# Antibody recognition of a Bacillota sigma-70 factor

An acidic, helical surface poses a particular chemical problem. Its glutamates and glutamines are well served by water, so a binder must replace the hydrogen bonds it displaces while covering the leucines that lie among them. Here that surface belonged to a sigma-70 family RNA polymerase sigma factor from Bacillota, and the binder was an antibody Fv.

Target sequence: LFSVACFLTVHEHSLAAALARLPEQTQEEIFLYYFQHLTQKEIGEQSGWTRSTIGRHIRLALKRLKEEMEVLSHE

Starting antibody: VH: QVQLQQPGTELVNPGASLKMSCKTSGYDSEYIRIHWVKQTPGQGLEWIGAIKVGDDNTSYSQKFKGKATLTTDTSSSTAYMQLSSLTSEDSAVYYCARQTLSGLKYWGQGTSVTVSS VL: QIVLTQSPSSLAVSVGEKVTLSCKSSQSLSYSSKKPYNLAWYQQKSGRSPKLLLHWTSTRASGVPDRFTGSGSGTDFTLTISSVKAEDLAVYYCQQQEGMITTFGGGTKLEIK

This is the structural model for those sequences.
């Protein structure tokens, strides 16, 4: 969580909170894909999931993060 | 919270076999990778092997092929390691650890195995 | 099979000193020259299970103090403790992981004078 929050940086407290609510494996997948520049295939090889499953995890996570950031920003 | 539970102590006779458990909790058991690590006094950590829960895909250190056998029971979320033909050189602490994309993040407390004469 | 060689095998330092621990691999650990190396560091205190400190060369695990930093490229990796505390007495292991295949270094024992 800490390392992903540091790399995203936009609304540090709000984003860190939203990231923390994702499943742990999904947080790690986001870190590797966006910040360490691994392909989804490479992440799959490390985790034992298929490339398509990694892609689905990331897509759903981004949707959840967008929704949570919209809620938090109403304050 | 992820937890890995191991029995604390095993006393065994030379020549016997020992099957030890590593019970996991707190995650979906599909695609869980459990590693086994040996540590004897005065030596460092030695990787024994790993198993993917659910499909019994295994990898072994060359040193431990024929000595260790890894299995799982997905219904109970338990990984097992069997050590065969025990000698005093097998006396050690044996850890299980769960692989994440961040490395071996979750560790059991270890099973201390003593092979008596 | 990848071999990880740690140096020194042991050292003793005073509280407040900077410590640098070395881990050298027999082969590159990267998927490519532009991607992070899959190299981790663990701390093990006497009688305890190992604790993950750093992963992917330089990323701190949750709860690890910022005095612990990691770096490296190619085959040469380091763990640095910027100002050692008494609680840092431990053996430190580097580790690589390719899929399920795993190698540990031999360890460096850090003692406090």
């Amino acid at each position: 969580l800490f390392s992903v929050a540091c790399f995203l940086t936009v609304h540090e407290h709000s984003l860190a909170a939203a990231l923390a609510r994702l499943p742990e494996q999904t947080q790690e997948e986001i870190f590797l894909y966006y910040f360490q520049h691994l392909t989804q295939k490479e992440i799959g090889e490390q985790s034992g999931w298929t490339r398509s499953t990694i892609g689905r995890h990331i897509r759903l996570a981004l949707k959840r993060l967008k929704e949570e950031m919209e809620v938090l920003s109403h304050e | 919270q992820v937890q890995l539970q191991q029995p604390g102590t095993e006393l065994v006779n030379p020549g016997a076999s020992l099957k030890m458990s590593c019970k996991t909790s707190g995650y979906d058991s599909e695609y869980i990778r459990i590693h086994w690590v040996k540590q004897t006094p005065g030596q460092g950590l030695e990787w024994i092997g790993a198993i993917k829960v659910g499909d019994d895909n295994t990898s072994y250190s060359q040193k431990f092929k024929g000595k260790a056998t890894l299995t799982t029971d997905t219904s109970s979320s338990t990984a097992y390691m069997q050590l065969s033909s025990l000698t005093s050189e097998d006396s050690a602490v044996y850890y299980c650890a769960r692989q994440t994309l961040s490395g071996l993040k979750y560790w059991g407390q270890g099973t201390s195995v003593t092979v008596s004469s | 099979q990848i071999v990880l060689t740690q140096s020194p095998s042991s050292l003793a330092v005073s509280v407040g000193e900077k410590v640098t621990l070395s881990c050298k691999s027999s082969q590159s650990l990267s998927y490519s020259s532009k991607k992070p190396y899959n190299l981790a560091w663990y701390q093990q205190k006497s009688g305890r299970s190992p604790k993950l400190l750093l992963h992917w060369t330089s990323t701190r695990a949750s709860g690890v103090p910022d005095r612990f930093t990691g770096s490296g490229s190619g085959t040469d990796f380091t763990l640095t403790i910027s100002s050692v505390k008494a609680e840092d007495l431990a053996v430190y292991y580097c580790q690589q992981q390719e899929g399920m295949i795993t190698t540990f270094g031999g360890g460096t024992k850090l003692e406090i004078k």

Residues are numbered sequentially along each chain, without an antibody numbering scheme. All structures and changes in binding were computed, and none was checked by experiment.

## The surface around target Gln46

In the starting design, the first current lead, heavy Leu101 and light Trp56 lay against target Leu32 and Gln46, while heavy Lys105 paired with target Glu24.

The first variant, combining heavy R33S with light T59K and G99D, underperformed in silico. Heavy Arg33 had hydrogen-bonded to the target's Gln46 backbone, whereas the other two positions made only glancing contact. Aspartate near target Glu45 may have been repelled, but no reliable pose emerged and no single mutation could be blamed.

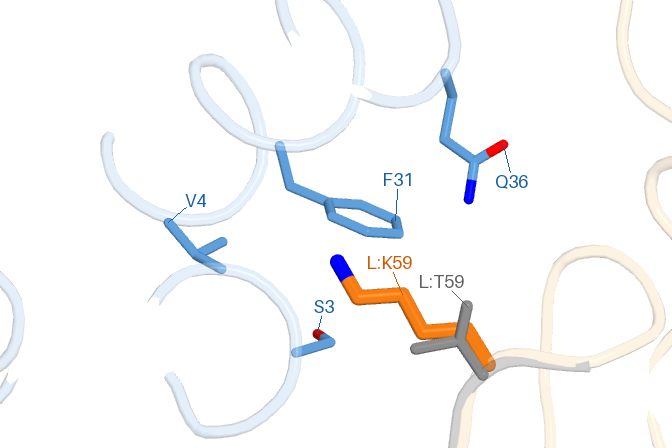
Light T59K overlaid on the earlier pose near target Ser3, Val4, Phe31 and Gln36, with the old side chain gray, the new one orange and target residues blue. These views use one predicted model apiece and draw its polar contacts as dashes; the discussion ignores those that don't recur across predictions.

Light G99S was predicted to be tolerated. Serine, like glycine, only brushed target Glu45 and Gln46, suggesting room for a small side chain but little reward.

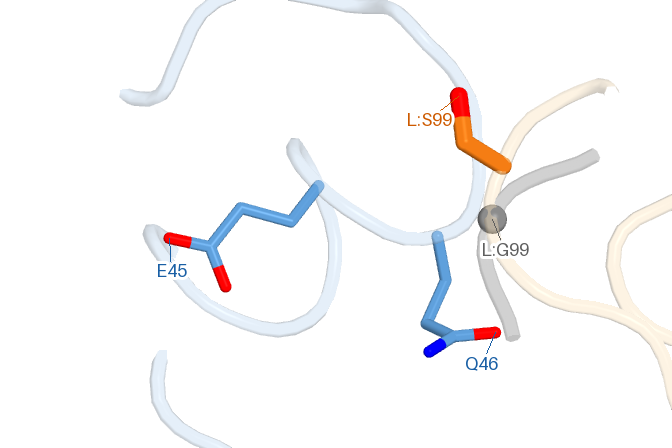
Light G99S beside target Glu45 and Gln46.

With heavy R33M and light E98Y, predicted affinity rose, and this variant became the current lead. Methionine gave up arginine's bond to the target's Gln46 backbone and merely grazed Ser47 and Gly48. Tyrosine lightly touched target Glu45 and Gln46, and light Lys35 gained a hydrogen bond to the target's His37 backbone. Removing a carboxylate near an acidic surface may have helped, although neither mutation was tested alone.

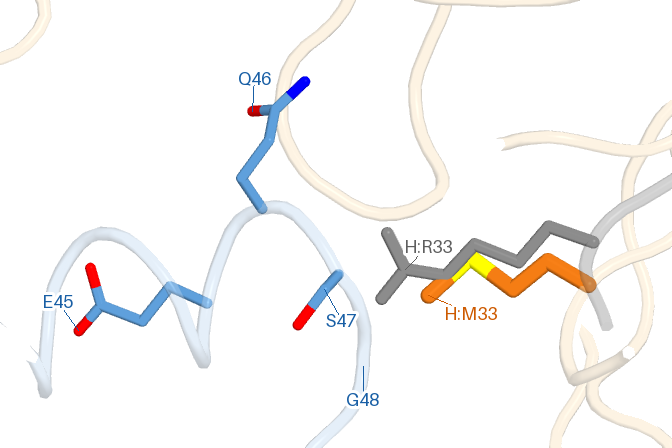
Heavy R33M with target Glu45, Gln46, Ser47 and Gly48.

## The light-chain loops and target Gln36 to Gln46

Light K35Y with light T59Y made the antibody less likely to bind, by the model. Lys35 had bonded to the target's His37 backbone and formed a salt bridge with Glu42; tyrosine did neither. Tyr59 found a hydrogen bond to target Gln36, but light Tyr31 and Trp56 lost packing against target Glu42 and Leu38, respectively.

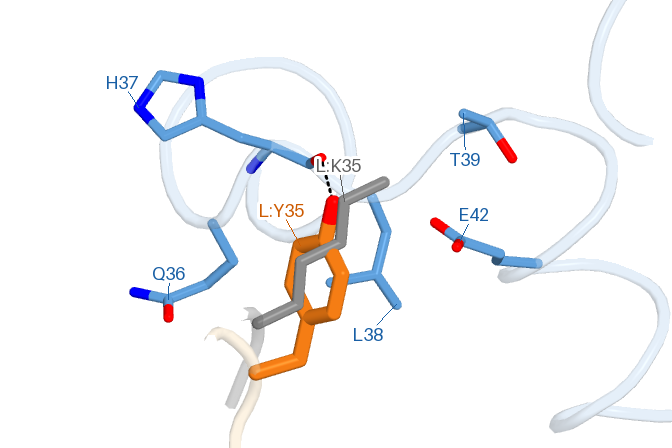
Light K35Y near target Gln36, His37, Leu38 and Glu42.

Heavy I32M paired with light P36G also underperformed in silico. Methionine lost isoleucine's faint contact with target Trp49, and glycine lost proline's with Leu38. Such small changes explained little, though glycine may have loosened the CDR-L1 loop.

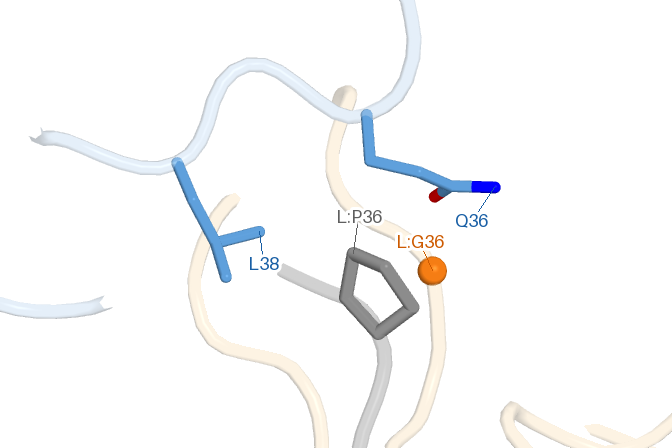
Light P36G beside target Gln36 and Leu38.

Predicted affinity fell sharply with light G99L. Glycine had sat at the edge of target Glu45 and Gln46, and with leucine the complex could not be placed reliably. Since serine had been tolerated, a larger nonpolar group seemed ill suited to this polar spot.

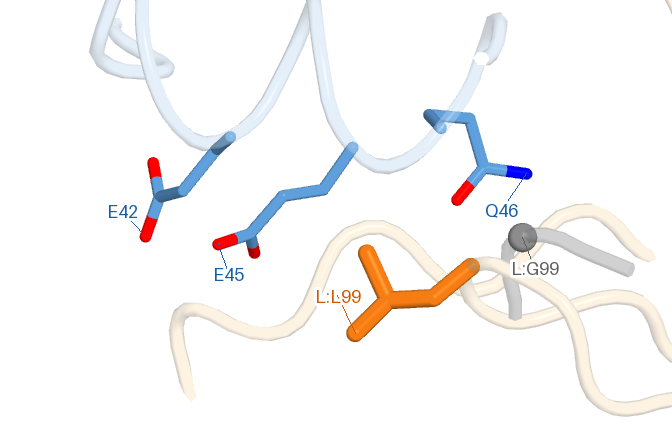
Light G99L near target Glu42, Glu45 and Gln46.

Light Y31N and K35N together were predicted to be damaging. Tyr31 had rested on target Glu42 and hydrogen-bonded to its backbone and to Glu45; asparagine kept no lasting contact. Asn35 only skimmed target Gln36 and Leu38, without lysine's bonds. The shorter side chains apparently left this acidic patch unattended.

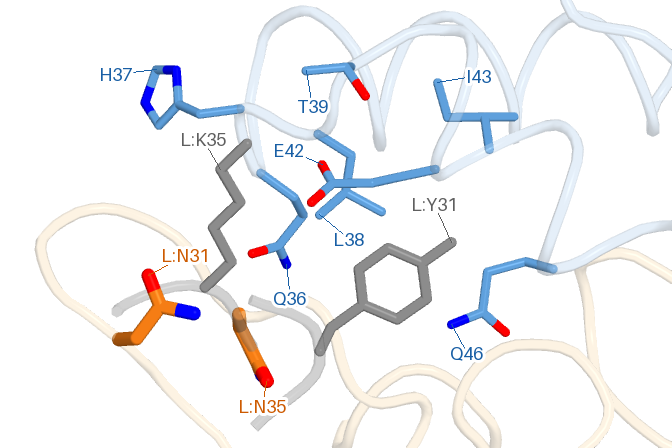
Light Y31N and K35N facing target Gln36, His37, Leu38, Glu42 and Gln46.

Light P36S lowered predicted affinity. Where proline had made slight contact, serine hydrogen-bonded to the target's Gln36 backbone, but the antibody shifted and light Lys35 lost its bonds to target His37 and Glu42. New contacts, including one from light Asn38 to target Gln46, evidently did not make the rearrangement worthwhile.

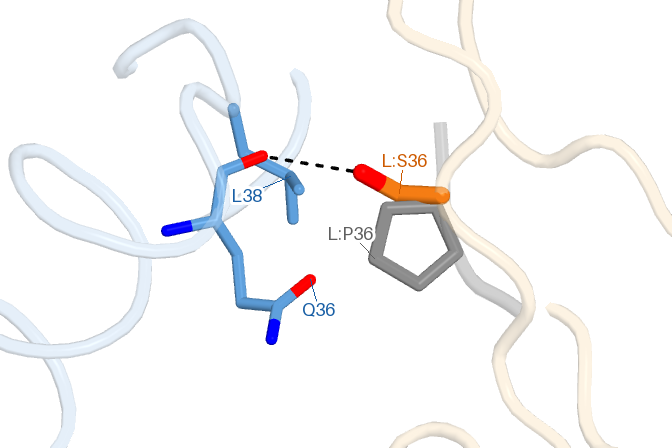
Light P36S beside target Gln36 and Leu38.

The variant bearing light K35L and Y98M was less likely to bind, by the model. Leu35 settled against target Leu32 and Leu38, while Met98 stayed as peripheral as tyrosine. In the altered pose, light Lys34 took over the bonds to target His37 and Glu42, but light Trp56 lost both leucines and heavy Thr100 lost its hydrogen bond to target Glu28. The new hydrophobic contact seemed to come at the expense of an existing one.

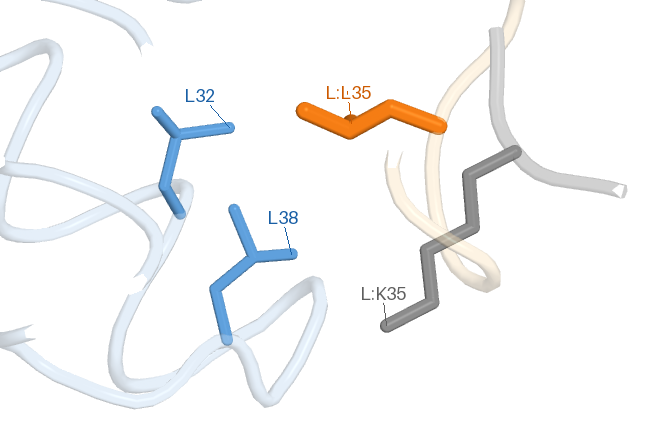
Light K35L with target Leu32 and Leu38, the old binder overlaid on the new pose.

Light K35Q alone left predicted affinity essentially unchanged. Glutamine surrendered the bonds to target His37 and Glu42, while light Thr59 gained one to target Gln36. The salt bridge was therefore apparently dispensable, and its loss alone was unlikely to explain the earlier setbacks involving this position.

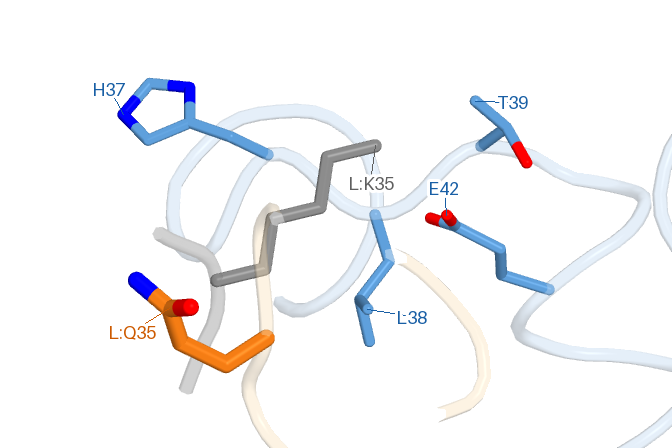
Light K35Q near target His37, Leu38, Thr39 and Glu42.

Light P36V outperformed the current lead in silico and replaced it. Valine nestled against target Gln36 and Leu38, which proline had only brushed, and heavy Thr100 gained a backbone hydrogen bond to target Trp49. Light Lys35 lost its bonds here too. A branched nonpolar side chain probably covered this patch in a way that glycine and serine could not.

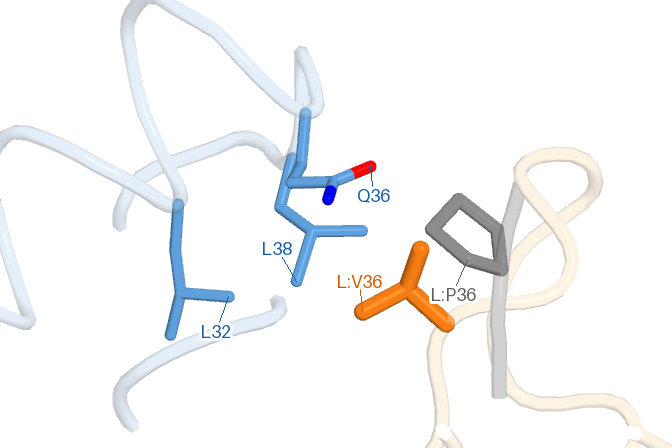
Light P36V with target Leu32, Gln36 and Leu38.

## The target's Glu45 to Trp49 segment

Light G99R was predicted to be damaging. In the current lead, Gly99 made backbone hydrogen bonds with target Glu45 and Gly48. Arginine instead leaned on Glu45 without a salt bridge, the pose moved, and heavy Met33 came away from target Gly48 and Trp49. Bulk seemed to outweigh the complementary charge.

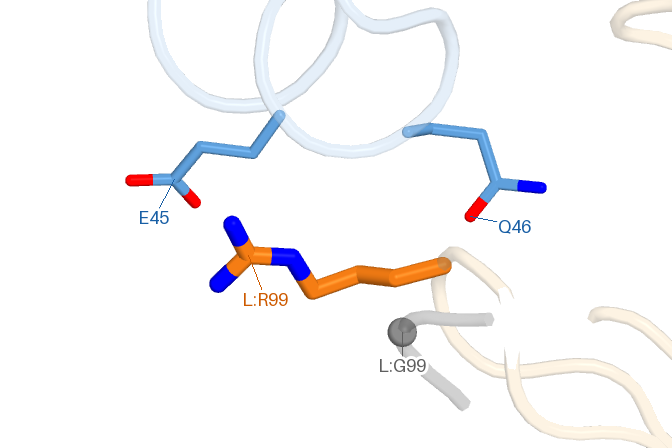
Light G99R beside target Glu45 and Gln46, the old binder overlaid on the new pose.

Combining heavy K52L with light Q97T and Y98N caused a steep fall in predicted affinity. Heavy Lys52 had bonded to the target's Gly48 backbone and lain along Trp49; leucine did neither. Light Thr97 lost glutamine's bond to the target's Ser47 backbone, and Asn98 lost tyrosine's packing on Glu45 and Gln46. The pose shifted, plausibly because this segment lost several supports at once.

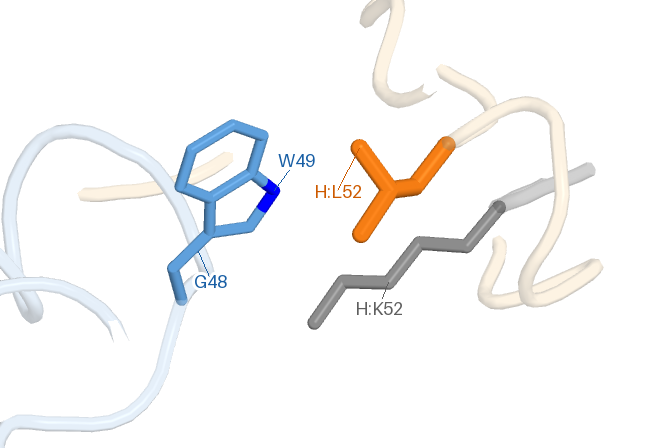
Heavy K52L near target Gly48 and Trp49.

Heavy I32T with light N38F and Q97T was predicted to be advantageous, and the mutations were carried forward. Phe38 exchanged asparagine's hydrogen bonds to target Gln46 for packing against Leu32, Leu38 and Gln46. Light Thr97 traded the bond to target Ser47 for one from its own backbone to Gln46, while heavy Thr32 remained marginal. Aromatic cover for the leucines was an attractive explanation, though not isolated. Q97T was clearly not harmful in every setting.

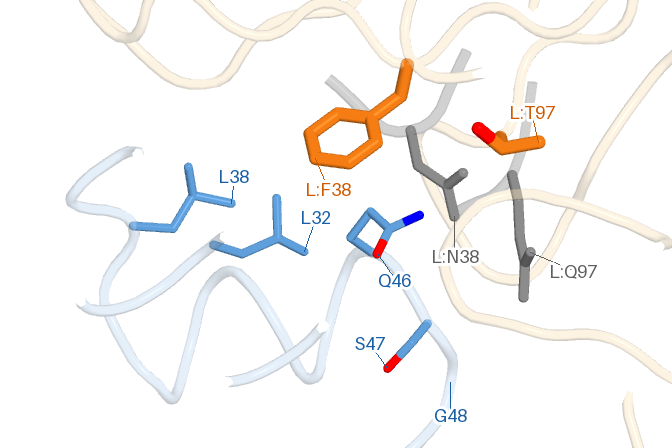
Light N38F and Q97T with target Leu32, Leu38, Gln46, Ser47 and Gly48.

Predicted affinity rose again with heavy Q99S and light G99N, which joined the current lead. Serine abandoned glutamine's hydrogen bond to the target's Ser47 backbone, and asparagine, like glycine in the preceding lead, scarcely reached Glu45 and Gln46. Light Tyr31 gained packing on target Glu45, but the contacts did not clearly account for the improvement.

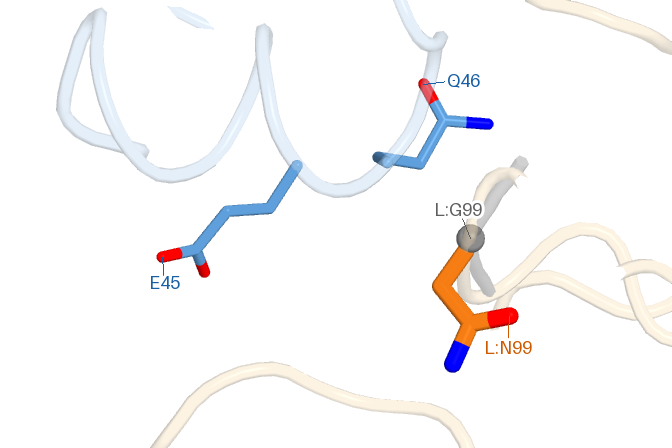
Light G99N beside target Glu45 and Gln46.

## Position 31 of the light and heavy chains

Light Y31R performed about as well as the current lead in silico and was not retained. Arginine kept tyrosine's packing along target Glu42, Glu45 and Gln46, lost its bond to the Gln46 backbone, and formed a salt bridge with Glu45. Light Ser32 gained hydrogen bonds to target Glu42 as light Lys34 lost its salt bridge there, so the exchanges seemed to cancel.

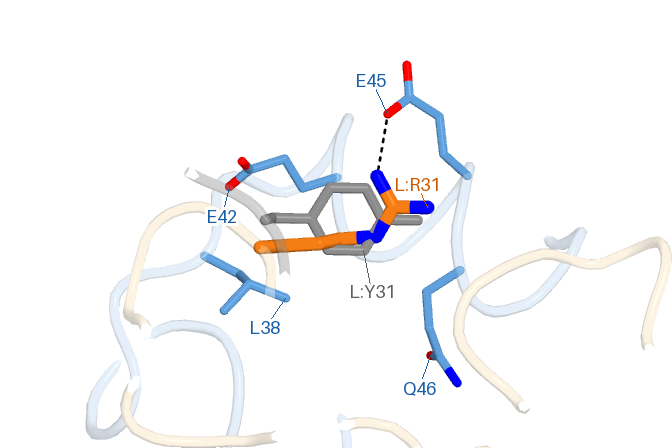
Light Y31R with target Leu38, Glu42, Glu45 and Gln46.

Heavy Y31F together with light Y31R was likewise predicted to be tolerated, leaving the current lead in place. Arginine behaved as before. Phenylalanine preserved the packing against target Pro23, Gln25 and His57 but lost the hydrogen bond to Thr26, suggesting that the hydroxyl contributed little.

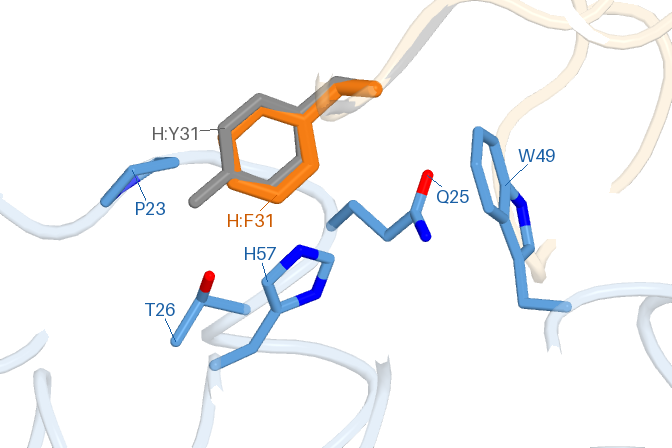
Heavy Y31F among target Pro23, Gln25, Thr26, Trp49 and His57.

## The assembled interface

The best design carried heavy I32T, R33M and Q99S with light P36V, N38F, Q97T, E98Y and G99N. It far outperformed the starting antibody in silico, and its interface was modelled with confidence.

Final antibody: VH: QVQLQQPGTELVNPGASLKMSCKTSGYDSEYTMIHWVKQTPGQGLEWIGAIKVGDDNTSYSQKFKGKATLTTDTSSSTAYMQLSSLTSEDSAVYYCARSTLSGLKYWGQGTSVTVSS VL: QIVLTQSPSSLAVSVGEKVTLSCKSSQSLSYSSKKVYFLAWYQQKSGRSPKLLLHWTSTRASGVPDRFTGSGSGTDFTLTISSVKAEDLAVYYCQQTYNMITTFGGGTKLEIK

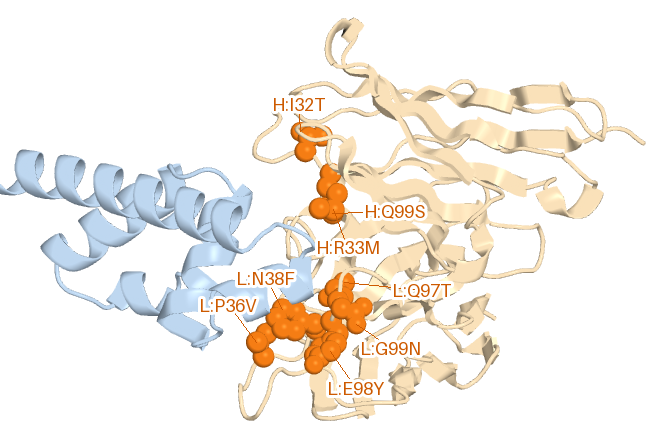
The whole final complex, with the target pale blue, the binder pale orange and side chains that differ from the start shown as orange spheres.

The predictions favored nonpolar cover for the patch around target Leu32 and Leu38, supplied by light Val36, Phe38 and Trp56. They favored backbone hydrogen bonds to target Gln46, from light Thr97 and heavy Leu101, and kept heavy Met33 and Lys52 against target Gly48 and Trp49. Target Glu24 and Glu28 were met by heavy Thr100, Ser102, Lys105 and Tyr106, and target Arg56 by heavy Glu30, although none of these positions was varied.

At the edges, the model accepted either aromatic ring at heavy 31 and a long, hydrogen-bonding side chain at light 31, while individual salt bridges to target Glu42 or Glu45 brought little apparent benefit. It favored glycine or a compact, neutral polar residue at light 99. The changes to avoid, by these predictions, were leucine or arginine at that position, serine and possibly glycine at light 36, and combinations that stripped support from the target's Glu42 to Trp49 stretch.